Researcher: A phenylalanine near the target's N-terminus lies against both interface helices of an 84-residue minibinder. The target is fungal Rpb7, a subunit of DNA-directed RNA polymerase II.

Target sequence: MPFFLKELSLTISLHPSYFGPRMQDYLKAKLLADVEGTCSGQYGYIICVLDSNTIDIDKGRVVPGQGFAEFEVKYRAVLWRPFRGEVVDAIVTTVNKMGFFANIGPLNVFVSSHLVPPDMKFDPTANPPNYSGEDQVIEKGSNVRLKIVGTRTDATEIFAIATMKEDYLGVL

Starting binder: SELERLEIFVENLNSVFRISPSLGPWFARRIRREARELIRDDPDAEEIDRLFRRIIRAIRRGDDETVDRLVARVVALLDRIIRR

Modeller: Every structure here is computed, and every binding outcome is inferred from those models rather than measured.

Researcher: If we swap in Ile8Phe, does the binder hold on any differently?

Modeller: Yes, its predicted hold weakens. Ile8, on helix 1, rests against the target's Leu5 and Leu50. The mutant has no reliable placement, perhaps because a rigid ring fits poorly there.

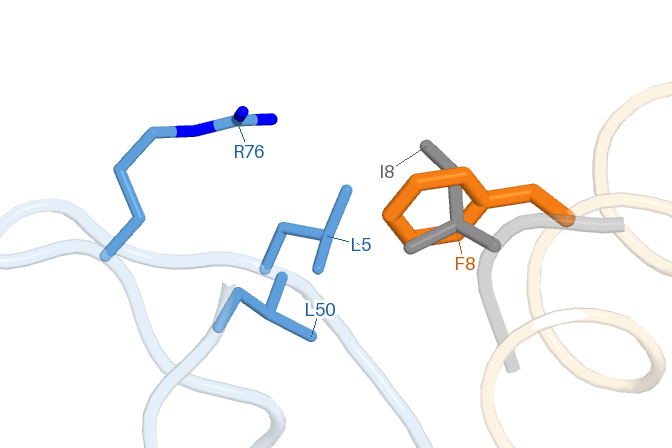
Ile8Phe, with the old side chain gray, the new one orange, and target Leu5, Leu50 and Arg76 blue. The close-ups each come from a single predicted structure, whose polar contacts are dashed; only those that persist from model to model count as bonds in the text.

Researcher: What happens if we introduce Val16Ile?

Modeller: Predicted binding decreases. Val16, further along helix 1, meets target Ile47 and Cys48. With isoleucine the docking becomes uncertain, suggesting little room for an extra carbon.

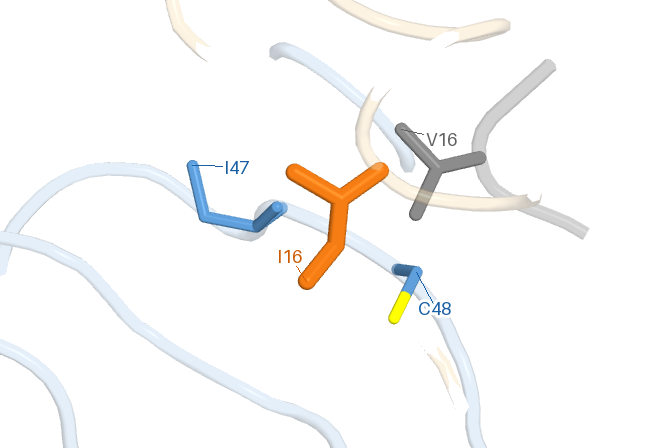
Val16Ile beside target Ile47 and Cys48.

Researcher: Does Phe9Val leave affinity intact?

Modeller: Yes, predicted affinity is about the same. Phe9, on helix 1, touches target Phe3, Leu5 and Val78, and valine gives up Leu5. Binder Glu34 also loses target Met1, but binder Arg5 and Phe27 pick up target Leu5 and Ile47 respectively, which may compensate. The starting design remains the current lead.

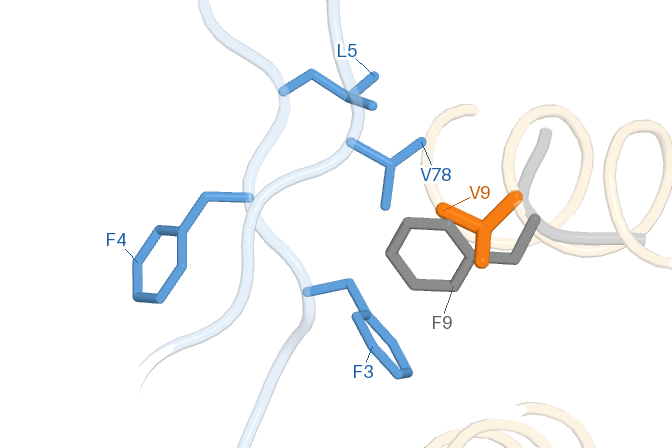
Phe9Val with target Phe3, Phe4, Leu5 and Val78.

Researcher: Does Phe27Val change the binder's hold?

Modeller: Yes, the modelled hold loosens. Phe27, on helix 2, lies against target Phe3 and Val78. Valine probably falls short of that hydrophobic surface, and no dependable pose emerges.

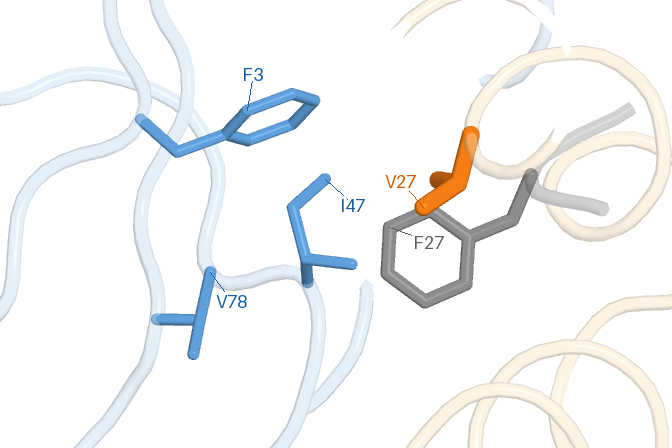
Phe27Val near target Phe3, Ile47 and Val78.

Researcher: What happens with Phe27Tyr?

Modeller: Predicted binding increases. Tyrosine keeps the aromatic contact with target Phe3 and trades Val78 for Ile47, perhaps seating the ring better. No hydrogen bond to the target appears for its hydroxyl. This mutant becomes the current lead.

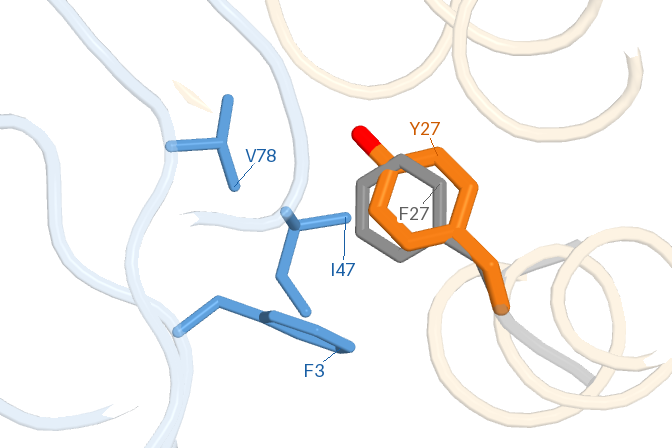
Phe27Tyr near target Phe3, Ile47 and Val78.

Researcher: Does adding Leu23Val leave affinity unchanged?

Modeller: No, computed affinity rises, and the mutation is carried forward. Leu23, on helix 2, touches Gly105 and Pro106 in a target loop. Valine keeps only Pro106, and binder Trp26 loses target Ile47. A compact side chain may sit more comfortably, though the contacts don't explain the gain.

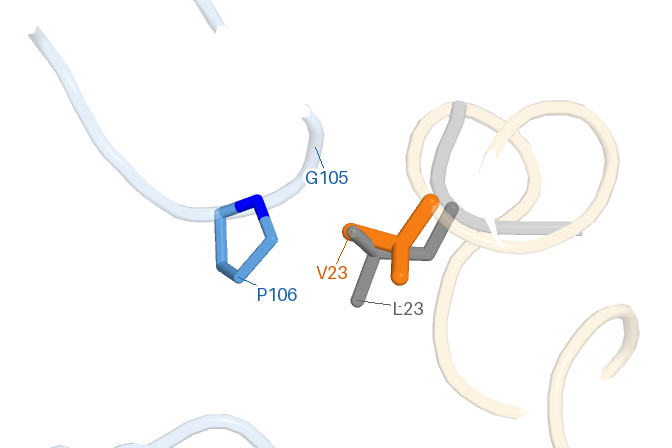
Leu23Val beside target Gly105 and Pro106.

Researcher: If we swap in Ile31Asp, is the hold any different?

Modeller: Yes, it is predicted to be far weaker. Ile31, on helix 2, leans on target Phe3 in the current lead. The mutant cannot be placed reliably, plausibly because burying a carboxylate against that ring is costly.

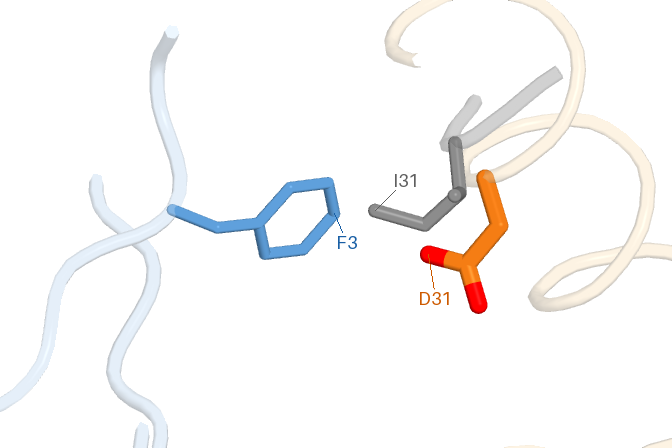
Ile31Asp overlaid on the earlier design's pose, with target Phe3.

Researcher: And what does Ile31Trp do to binding?

Modeller: Modelled binding decreases. The binder adopts a different pose, in which tryptophan has no consistent contact with Phe3 or any other target residue. The bulky ring may not fit where isoleucine does.

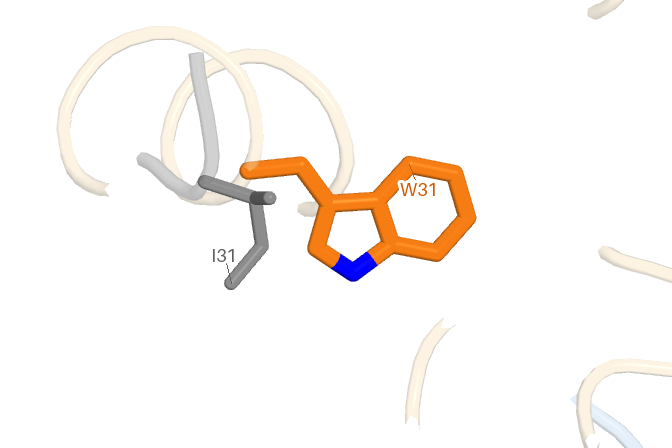
Ile31Trp, with the earlier binder superimposed on the mutant's pose.

Researcher: Does Val16Ile leave the current lead's affinity intact?

Modeller: No, predicted affinity drops sharply. Isoleucine still meets target Ile47 and Cys48, while binder Trp26 regains Ile47 and binder Val23 loses target Pro106. The added bulk may shift helix 2 against the target loop.

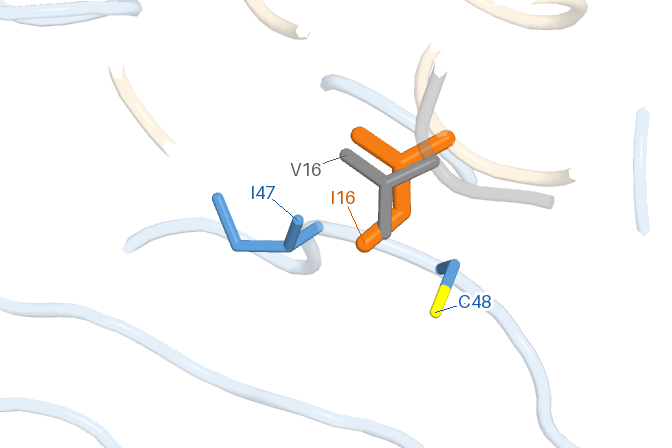
Val16Ile with target Ile47 and Cys48.

Researcher: Does the binder hold on differently with Arg30Ile?

Modeller: Yes, it is predicted to hold better. Arg30, on helix 2, touches target Phe3 and forms a salt bridge with target Glu86. Isoleucine gives up the bridge, keeps Phe3 and adds target Pro2, while binder Glu34 gains a hydrogen bond to the backbone of target Met1. Closer packing here seems worth more than the charge pair. The mutation joins the current lead.

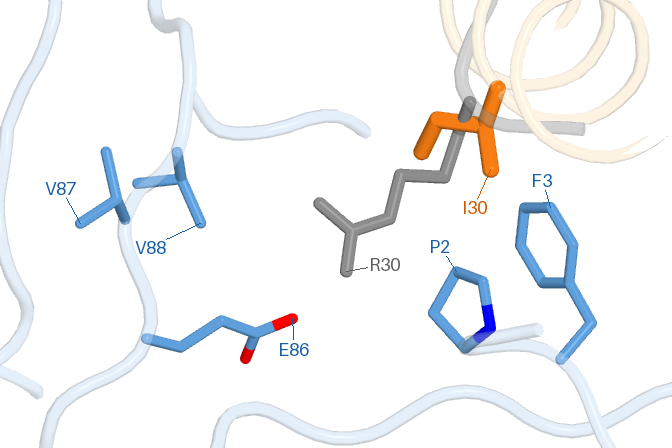
Arg30Ile with target Pro2, Phe3, Glu86, Val87 and Val88.

Researcher: Suppose we introduce Ile19Arg. What happens?

Modeller: Predicted binding stays about level. Ile19, on helix 1, contacts target Glu36 and Cys48. Arginine makes a salt bridge with Glu36 but leaves Cys48, and binder Trp26 picks up target Ile47. Gains and losses may cancel, and the current lead keeps isoleucine.

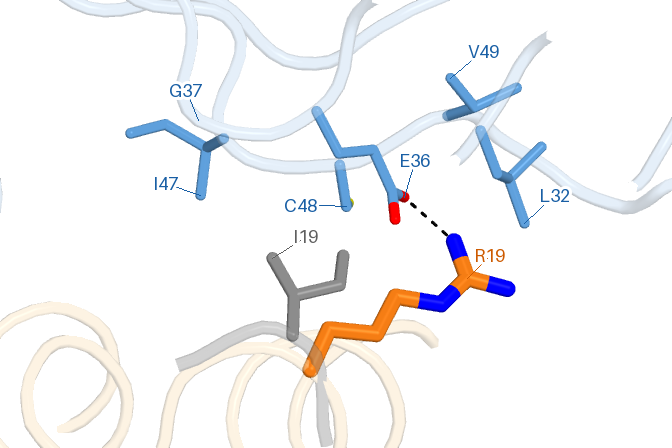
Ile19Arg among target residues including Glu36, Ile47 and Cys48.

Researcher: Is affinity intact after Glu34Leu?

Modeller: No, computed affinity drops. Glu34, on helix 2, rests against target Met1 and Pro2 and hydrogen-bonds to the Met1 backbone. Leucine's side chain cannot make that bond and finds no lasting contact, which probably explains the loss.

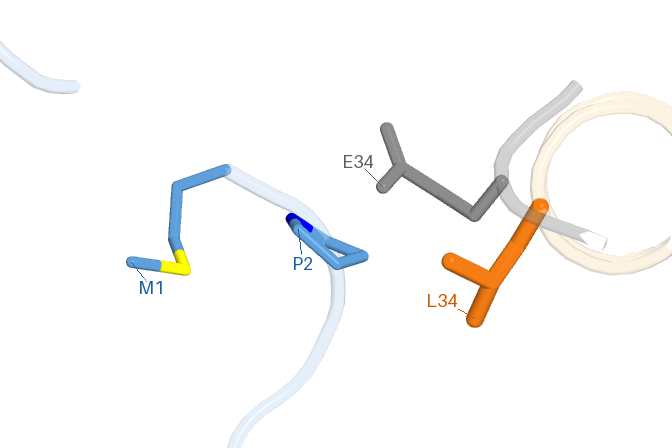
Glu34Leu with target Met1 and Pro2.

Researcher: If we swap in Ile19Met, does the hold change?

Modeller: Yes, the predicted hold weakens. Methionine keeps target Glu36 and reaches Gly37 and Ile47 instead of Cys48, while binder Trp26 also gains Ile47. These contacts don't explain the decline, especially as arginine leaves Cys48 too without a clear penalty.

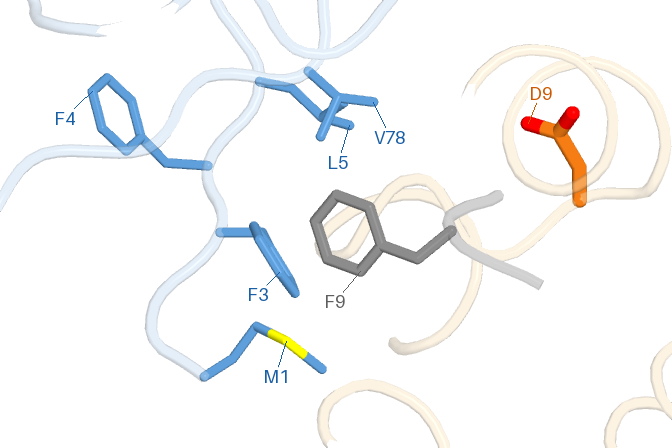
Phe9Asp overlaid on the earlier design's pose, with target Met1, Phe3, Leu5 and Val78.

Researcher: Phe9Asp comes just before Ile19Met in the series, on the same lead. What happens to binding there?

Modeller: Predicted binding falls steeply. The Phe9 ring now sits among target Met1, Phe3, Leu5 and Val78. Aspartate would put a charge into that greasy patch, and the mutant has no trustworthy pose. Neither it nor Ile19Met is kept.

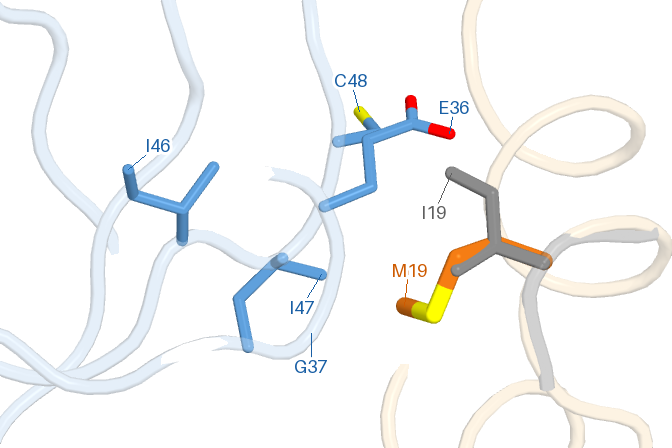
Ile19Met with target Glu36, Gly37, Ile46, Ile47 and Cys48.

Researcher: Does Arg5Asp leave affinity intact?

Modeller: No, modelled affinity drops greatly. Arg5, on helix 1, hydrogen-bonds to the backbone of target Phe3. Aspartate only grazes target Leu5, likely lacking the reach and donor groups for that bond. Binder Val23 gains target Gly105, apparently too little to compensate.

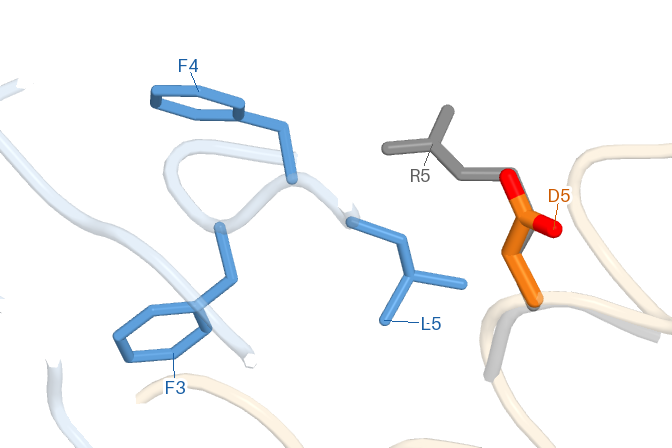
Arg5Asp beside target Phe3, Phe4 and Leu5.

Researcher: Does the current lead hold on differently with Phe9Val?

Modeller: Yes, its predicted hold is far weaker. Without the ring against target Met1, Phe3, Leu5 and Val78, no convincing complex emerges. The starting design tolerates this mutation, so the current lead may be less free to adjust.

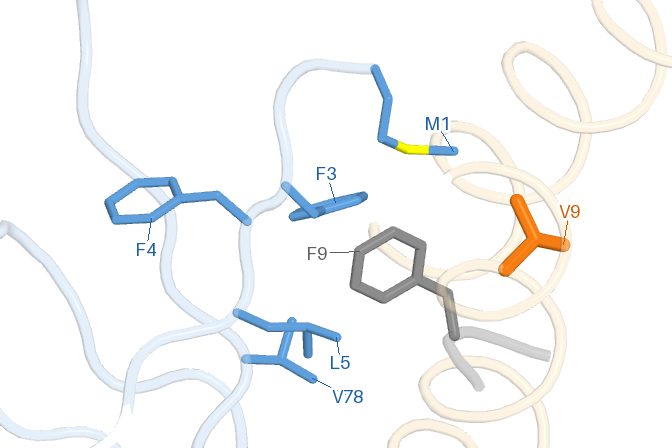
Phe9Val overlaid on the earlier design's pose, with target Met1, Phe3, Leu5 and Val78.

Researcher: Which design comes out best?

Modeller: Leu23Val/Phe27Tyr/Arg30Ile, which has a confidently modelled interface and is predicted to bind far better than the start.

Its sequence: SELERLEIFVENLNSVFRISPSVGPWYARIIRREARELIRDDPDAEEIDRLFRRIIRAIRRGDDETVDRLVARVVALLDRIIRR

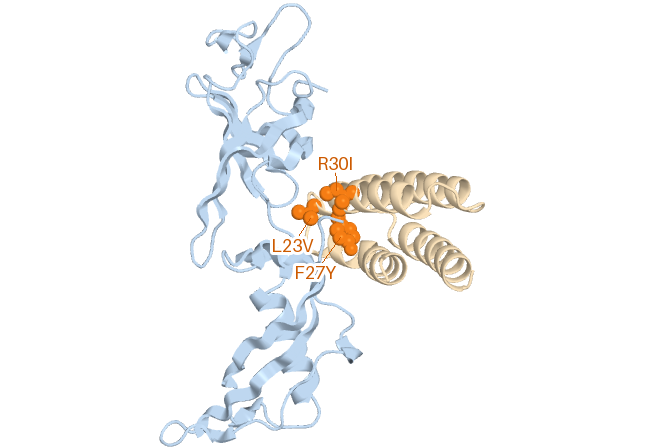
The whole complex, with the target pale blue, the binder pale orange and the Leu23Val/Phe27Tyr/Arg30Ile side chains as orange spheres.

Researcher: So what does this target want from a binder?

Modeller: The predictions favor surrounding target Phe3 with aromatic and aliphatic side chains: the binder's Phe9, Trp26, Tyr27, Ile30 and Ile31. Trp26 also reaches target Trp80 and the Gly105 and Pro106 loop, though no mutant tests it. Around that core they favor modest branched residues in the binder, Ile8, Val16, Ile19 and Val23, with arginine tolerated at 19. Binder Arg5 and Glu34 supply hydrogen bonds to the target's N-terminal backbone.

They disfavor aspartate at binder positions 5, 9 and 31, extra bulk at 8, 16 and 31, methionine at 19 and leucine at 34. Valine is a poor substitute for the ring at 27, and at 9 its cost depends on the rest of the interface. Salt bridges at 19 or 30 bring no predicted advantage over a well-fitting isoleucine.